# Mutating a minibinder against a Ras-related GTP-binding protein

The target was a eukaryotic Ras-related GTP-binding protein.

Target sequence: LGFTNSLNGEVKPRILLMGLRRSGKSSIQKVVFHKMSPNETLFLESTNKICREDVSNSSFVSFQIWDFPGQIDFFDPSFDYEMIFRGTGALIFVIDSQDDYVEALNRLHLTVTRAYAVNPDINFEVFIHKVDGLSDDQKIDKQRDIHKRANDDQVDAGLERIHLSFYLTSIYDHSIFEAFSKVVQKLIPQLPTLENLLNIFIS

Starting binder sequence: SEAIKREANRQIAAFLEEVLEESLRSESMAEIRFYIFMMNLLLPKMRSRKGLSREVRSVVRQLERFFRQFE

This is the structural model for those sequences.
Amino acid sequence: LGFTNSLNGEVKPRILLMGLRRSGKSSIQKVVFHKMSPNETLFLESTNKICREDVSNSSFVSFQIWDFPGQIDFFDPSFDYEMIFRGTGALIFVIDSQDDYVEALNRLHLTVTRAYAVNPDINFEVFIHKVDGLSDDQKIDKQRDIHKRANDDQVDAGLERIHLSFYLTSIYDHSIFEAFSKVVQKLIPQLPTLENLLNIFIS
Amino acid sequence: SEAIKREANRQIAAFLEEVLEESLRSESMAEIRFYIFMMNLLLPKMRSRKGLSREVRSVVRQLERFFRQFE
């Protein structure tokens, strides 16, 4: 009942795109909306305005992507975060894997904790980003370290029940598309069904 | 079985036709870009599969032609 606002008729699930400044969040927007977005959509201004992309009344695709500046105060009254999180299906948090990510992990924990308190049905998706310069061993090590430190924060807060999904991403290969596809598939039940139907026809 | 494949073809065609219809009437480039993103993973698979109906193949070609405009 409390989480049904996104499912009550005309409200679309949101995909929130969050992360610290310089995390590479804008490069992800360029991959997804590069040639199509700057001419027709509002993007984040220097004044903390949320940039959003809206898909309306689609039979199969009903979501918004909301891009948040990394310095937004969750208690700023100009942003109704309770309403935003109630309508959120997925929260993508972008972490720069090549940076010192201590602050990013602290922000991830704060964000997940507050969003979960409003809406426990949010799919939390962590993009371990900019892995294009890492060796395979470094990618494994970074994923394990980030996963462990994020989970340790949850254990310390008594929030072990919150599930986080982790993805290694780069804009220089297909990994960002694969990660987005998995995020979107969880929100659009017809898409996994279509893939299952296609598997009937093996070439 | 053939009955299963017939029904799968019908459902696949219905899904693709709806995506095409929504893409054609969309006024949002962000919406169209999302459809391109979703379909880039699926359309090549559809082209490689044997046994897909002529209707499915026709809609796949129409979607590919439409999306090429946004390259």
């Amino acid at each position: 009942l409390g989480f049904t606002n996104s499912l009550n008729g005309e409200v679309k699930p949101r995909i929130l795109l969050m992360g610290l400044r310089r995390s590479g969040k804008s490069s992800i927007q360029k991959v997804v909306f590069h040639k199509m977005s700057p001419n027709e959509t509002l993007f984040l201004e220097s004044t903390n305005k949320i940039c959003r992309e809206d898909v309306s009344n689609s039979s199969f695709v009903s979501f918004q992507i909301w891009d948040f500046p990394g310095q937004i105060d969750f208690f700023d009254p100009s942003f109704d975060y309770e309403m935003i999180f109630r309508g959120t299906g997925a929260l993508i948090f972008v972490i720069d894997s090549q940076d010192d990510y201590v602050e990013a992990l602290n922000r991830l924990h704060l964000t997940v904790t507050r969003a979960y308190a409003v809406n426990p049905d949010i799919n939390f998706e962590v993009f371990i980003h900019k892995v294009d310069g890492l060796s395979d061993d470094q990618k494994i090590d970074k994923q394990r370290d980030i996963h462990k430190r994020a989970n340790d924060d949850q254990v310390d807060a008594g929030l072990e029940r919150i599930h986080l999904s982790f993805y290694l991403t780069s804009i220089y290969d297909h990994s960002i598309f694969e990660a987005f596809s998995k995020v979107v598939q969880k929100l659009i039940p017809q898409l996994p069904t279509l893939e299952n139907l296609l598997n009937i026809f093996i070439s | 079985s053939e009955a299963i494949k017939r029904e799968a073809n019908r459902q696949i065609a219905a899904f693709l036709e709806e995506v095409l219809e929504e893409s054609l009437r969309s006024e949002s480039m962000a919406e169209i870009r999302f459809y391109i993103f979703m379909m880039n993973l699926l359309l090549p698979k559809m082209r490689s599969r044997k046994g897909l109906s002529r209707e499915v193949r026709s809609v796949v070609r129409q979607l590919e032609r439409f999306f090429r405009q946004f390259e």

Every structure and binding outcome here came from computation, not experiment.

## F to V at position 15, K to G at position 50

F15, in the binder's first helix, rested against target F60, Q190 and L194, while loop residue K50 only grazed target F201 and S203. Predicted affinity decreased sharply with the two mutations. The variant could not be placed reliably, perhaps because valine was too short to replace the ring, though glycine may also have loosened the loop.

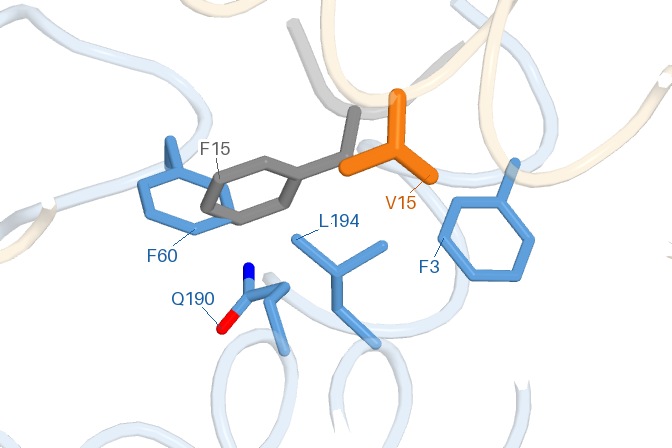
F to V at position 15, with the old side chain gray, the new one orange, and target F3, F60, Q190 and L194 blue. In every panel, a dashed line is a polar contact in that particular model; the text counts only contacts that most of the models share.

## F to V at position 37

In the binder's second helix, F37 touched target F177, F180 and S181. Valine brought a large increase in predicted affinity and became part of the parent sequence.

V37 still touched target F180 and S181, and its backbone hydrogen-bonded to the latter. Binder N40 also gained a hydrogen bond to target S181, binder L42 reached target L191, and the backbone of binder E71 bonded to target K35. The smaller side chain probably let the helix settle more snugly, outweighing a lost hydrogen bond between binder Y35 and target S58.

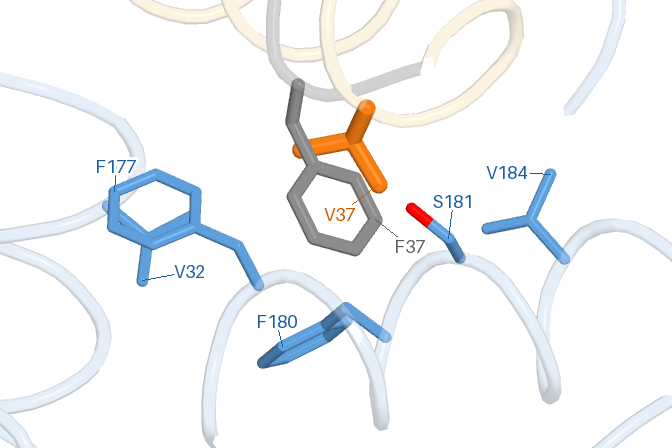
F to V at position 37, beside target F177, F180, S181 and V184.

## N to Q at position 9, F to Y at position 34

The binder's first-helix N9 lay against target F201, and its second-helix F34 against target F33, V61 and V184. This pair greatly decreased predicted affinity and left no dependable binding model. Burying tyrosine's hydroxyl among nonpolar groups may have been costly, but neither mutation was tested alone.

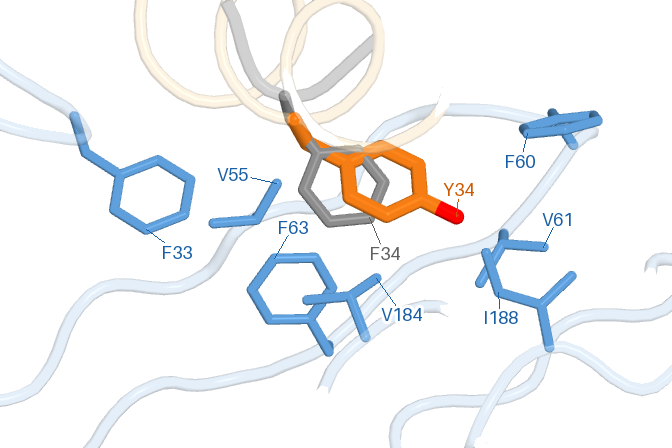
F to Y at position 34, among target F33, V61, V184 and I188.

## M to R at position 39

M39, on the binder's second helix, only brushed target L191 and L194. With arginine, predicted affinity decreased steeply. R39 found no lasting partner, and the binder shifted, losing the hydrogen bonds from its R33 to the backbone of target V31 and V32. A charge near the hydrophobic face may have disturbed the fit.

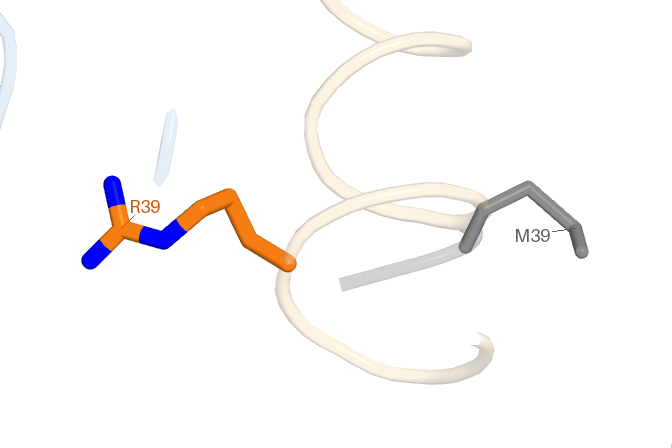
M to R at position 39, with the old binder laid onto the new pose and no target residue near enough to draw.

## F to H at position 15

In the parent sequence, F15 now nestled among target F3, F60, Q190, L191 and L194. Histidine caused a large decrease in predicted affinity, and no trustworthy complex emerged. This single mutation suggested that a smaller, more polar ring was a poor match for the largely oily patch.

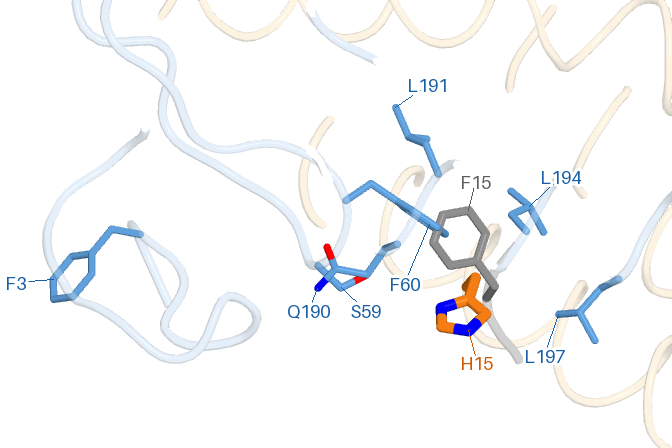
F to H at position 15, near target F3, F60, Q190, L191 and L194.

## V to Y at position 37, L to Q at position 42

Along the binder's second helix, V37 met target F180 and S181, and L42 met target L191, L194 and E195. The variant's predicted affinity decreased substantially.

Y37 touched target F177, E178 and S181 without the backbone hydrogen bond. Q42 hydrogen-bonded to target E195 but lost L191. Renewed bulk at position 37 could have undone the closer fit, and polarity at 42 may have added to the cost.

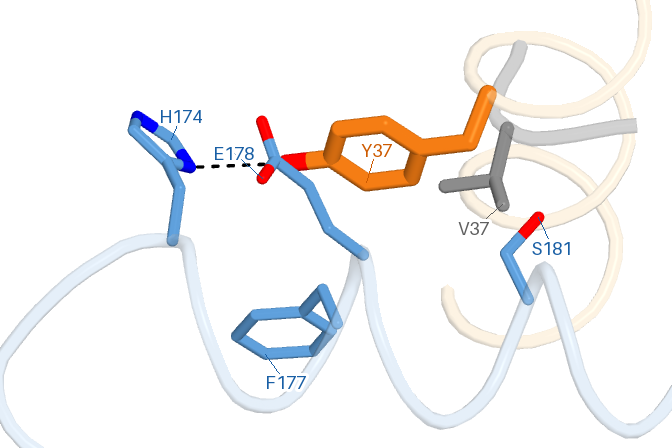
V to Y at position 37, near target F177, E178 and S181, with the old binder laid onto the new pose.

## F to Y at position 34, M to F at position 46

Binder F34 contacted target F33, V61 and V184, while M46, farther along the same helix, contacted target L194 and L198. Predicted affinity decreased greatly, and the binder's placement became uncertain. Both variants containing Y34 had now behaved alike, casting suspicion on the hydroxyl without isolating its effect.

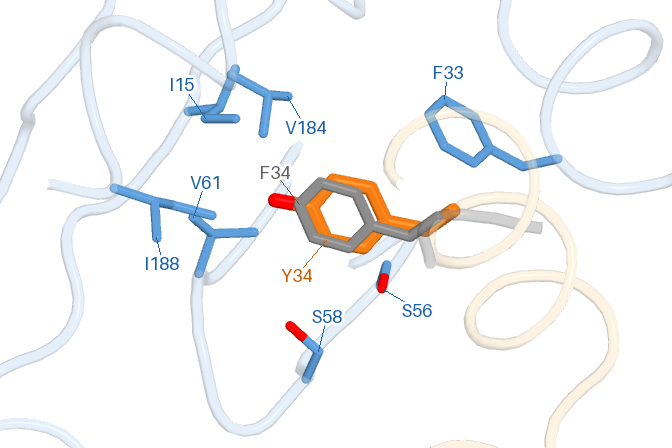
F to Y at position 34, near target F33, V61 and V184, with the variant laid onto the earlier design's pose.

## L to W at position 52

The binder's loop residue L52 leaned on target L198 and F201. Tryptophan decreased predicted affinity by a wide margin. It kept both partners, but binder A8, I12 and F15 lost contact with target L197, L198 and L191, respectively. The bulky ring may have nudged the first helix out of place.

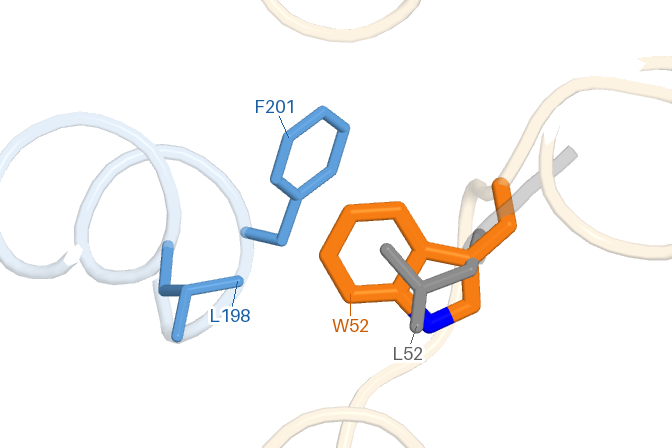
L to W at position 52, against target L198 and F201.

## E to W at position 18, F to D at position 70

E18 in the binder's first helix touched target L7, and F70 in its third helix skimmed target K35. A large decrease in predicted affinity followed, with no reliable structure to explain it. Tryptophan might have crowded the interface edge, or aspartate might have destabilized the binder's own fold.

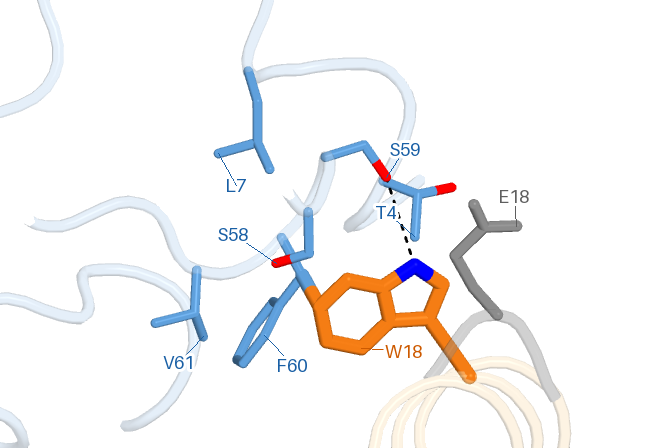
E to W at position 18, near target L7, S59 and F60.

## F to I at position 34

The ring of binder F34 sat against target F33, V61 and V184. Replacing it with isoleucine sharply decreased predicted affinity. I34 touched target F33, V55, F180 and V184, while binder N40 and L41 lost their hold on target S181. Hydrophobicity alone was apparently insufficient, since a branched side chain fills space differently from a flat ring.

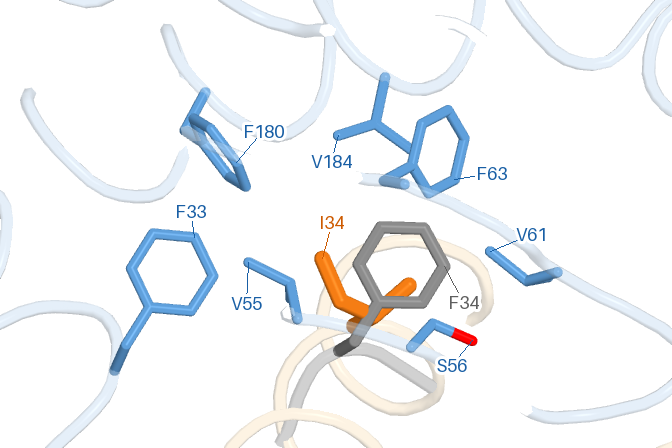
F to I at position 34, among target F33, V55, V61, F180 and V184.

## E to V at position 18, M to K at position 38

Binder E18 touched target L7, while M38, midway along the second helix, lay among target F60, V184, I188 and L191. Predicted affinity decreased heavily, and the binding geometry was unresolved. Burying lysine's charge in that nonpolar cluster was a plausible cause, although the valine could have contributed.

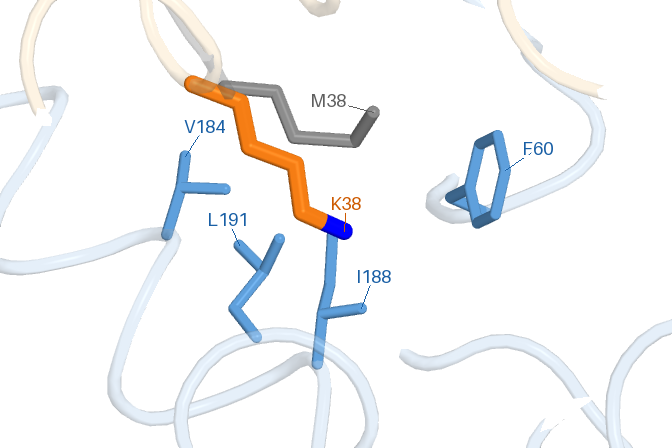
M to K at position 38, near target F60, V184, I188 and L191, with the variant laid onto the earlier design's pose.

## F to Y at position 15, S to A at position 48

Binder F15 occupied the patch around target F3, F60 and L194, while S48, ending the second helix, scarcely reached target S203. Together the mutations greatly decreased predicted affinity, yielding no credible bound arrangement. Alanine's share was unknown, but every replacement at position 15 was consistent with a preference for a fully nonpolar ring.

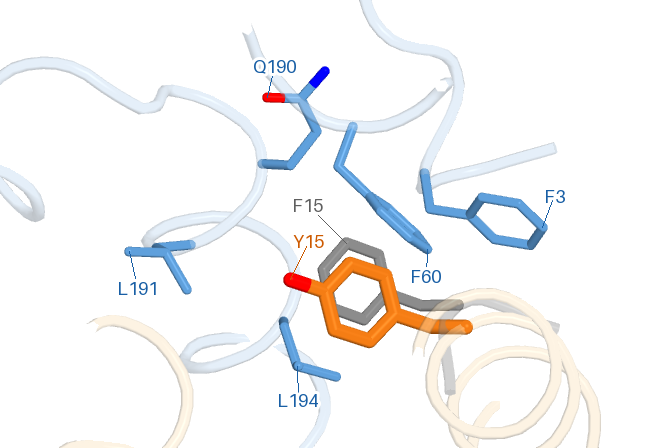
F to Y at position 15, beside target F3, F60, Q190, L191 and L194.

## L to Y at position 52

Binder L52 touched target L198 and F201. Predicted affinity decreased steeply with tyrosine. Y52 retained those neighbours, and some contacts formed elsewhere, but binder A8 and F15 again parted from target L197 and L191. As with tryptophan, an aromatic ring here seemed to disturb the first helix.

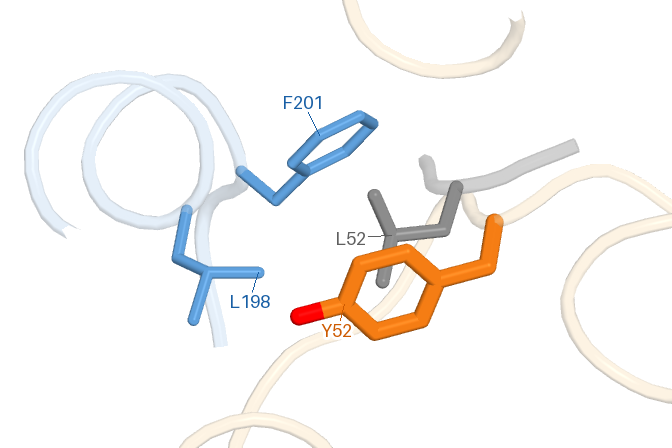
L to Y at position 52, against target L198 and F201.

## E to Q at position 31, M to F at position 46

Near opposite ends of the binder's second helix, E31 touched target S58 and M46 touched target L194 and L198. Predicted affinity increased, and both mutations joined V37 in the parent sequence.

Q31 hydrogen-bonded to the backbone of target N57, and F46 kept methionine's partners. Binder R49 gained contact with target L198, although binder A8 and I12 lost some packing. Glutamine's amide can donate a hydrogen bond, unlike charged glutamate, and phenylalanine may have covered the leucines better. Either could explain the gain.

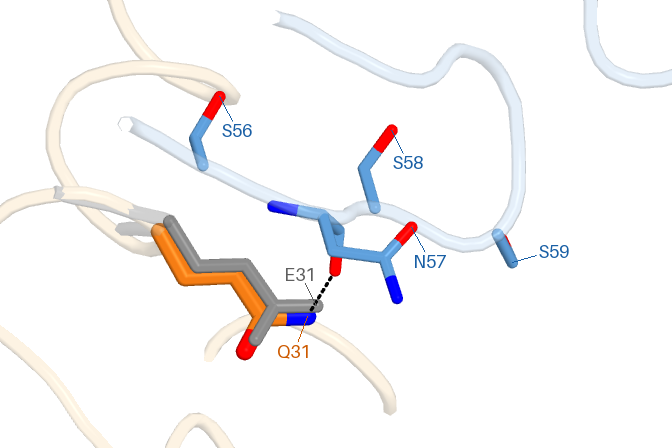
E to Q at position 31, alongside target S56, N57, S58 and S59.

## E to A at position 18, R to W at position 33

Binder E18 now only grazed target L7 and F60. R33, in the binder's second helix, hydrogen-bonded to the backbone of target V31 and V32 and touched target F33 and K35. The variant showed a large decrease in predicted affinity.

A18 met target F60, and W33 met target F33, K35 and F177. The new packing probably could not repay the loss of arginine's hydrogen bonds, though alanine's effect was not separated.

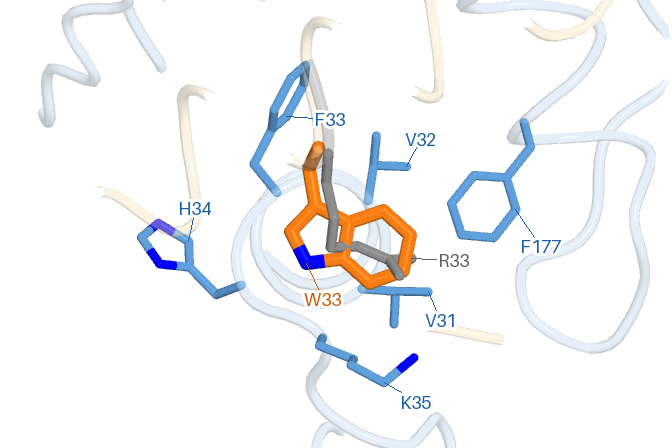
R to W at position 33, near target V31, V32, F33, K35 and F177.

## S to D at position 26, R to W at position 33

Binder loop residue S26 had no consistent target partner, whereas R33 held the backbone of target V31 and V32. Predicted affinity decreased, though less severely than in the previous variant.

The binder moved, bringing W33 against target F60 and I188 and D26 just within reach of target N57. Binder Q31 lost its bond to that asparagine. Removing the arginine may have freed this end of the helix to slide.

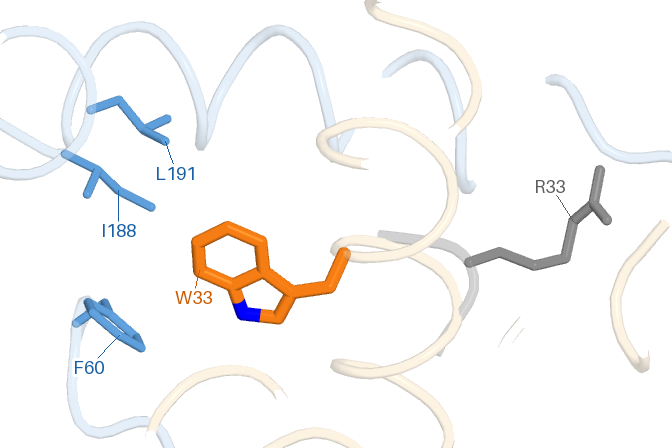
R to W at position 33, near target F60, I188 and L191, with the old binder laid onto the new pose.

## R to W at position 33, M to R at position 39

Binder R33 bonded to the target backbone, while M39 lightly touched target L191 and L194. Changing both decreased predicted affinity sharply. In the shifted complex, W33 touched target I188, R39 had no stable partner, and binder F34 lost target F33 and V184. Both mutations may have contributed, as each had accompanied earlier decreases.

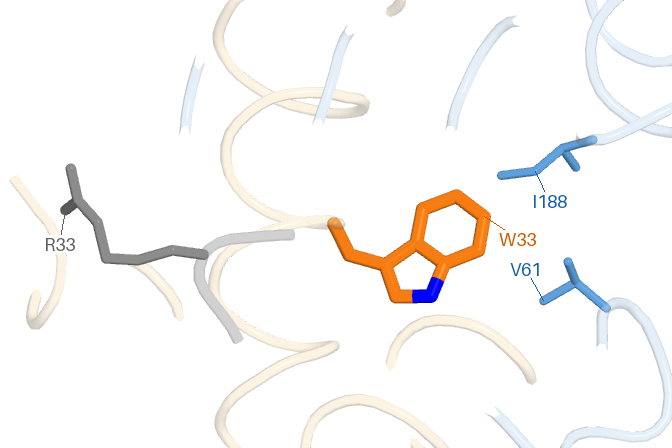
R to W at position 33, near target V61 and I188, with the old binder laid onto the new pose.

## R to T at position 49

From the binder's loop, R49 hydrogen-bonded to target N199 and the backbone of target L198 and F201, and also touched target S203. Threonine produced a large decrease in predicted affinity. T49 still touched target L198 and F201 but made none of those bonds, probably because it lacked arginine's reach and array of donors.

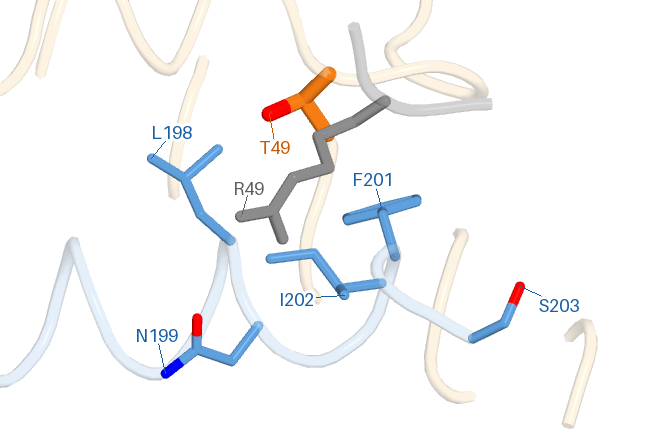
R to T at position 49, beside target L198, N199, F201 and S203.

## The resulting design

The best design carried F to V at position 37, E to Q at position 31 and M to F at position 46. Its predicted affinity was far above that of the starting binder, and its interface was modelled with confidence.

Final sequence: SEAIKREANRQIAAFLEEVLEESLRSESMAQIRFYIVMMNLLLPKFRSRKGLSREVRSVVRQLERFFRQFE

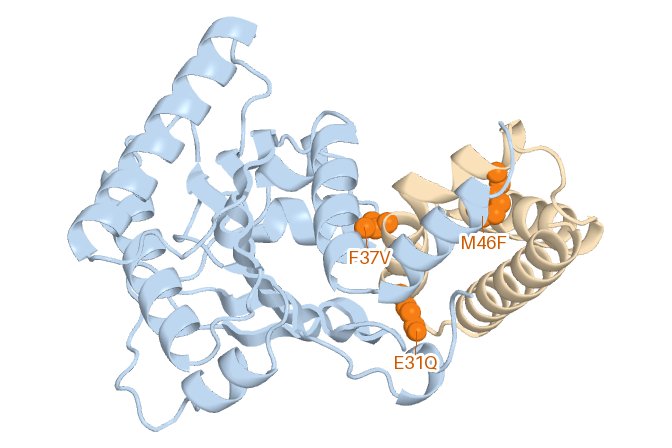
The final complex, with the target pale blue, the binder pale orange and the changed side chains as orange spheres.

## What this target wants from a binder

The predictions favored a closely fitted hydrophobic face. Binder F15 covered the patch around target F3, F60 and L194, binder F34 met target F33, V61 and V184, and binder M38 and L42 adjoined target L191. Size mattered too, with valine preferred at position 37 and leucine at 52.

Around that face, they favored hydrogen bonds to the target backbone, through arginine at position 49 and probably at 33. Binder Q31 and F46 were supported only as a pair.

The predictions argued against aromatic bulk at positions 37 and 52, replacing either phenylalanine at 15 or 34, and adding positive charge at 39 or, less certainly, at 38.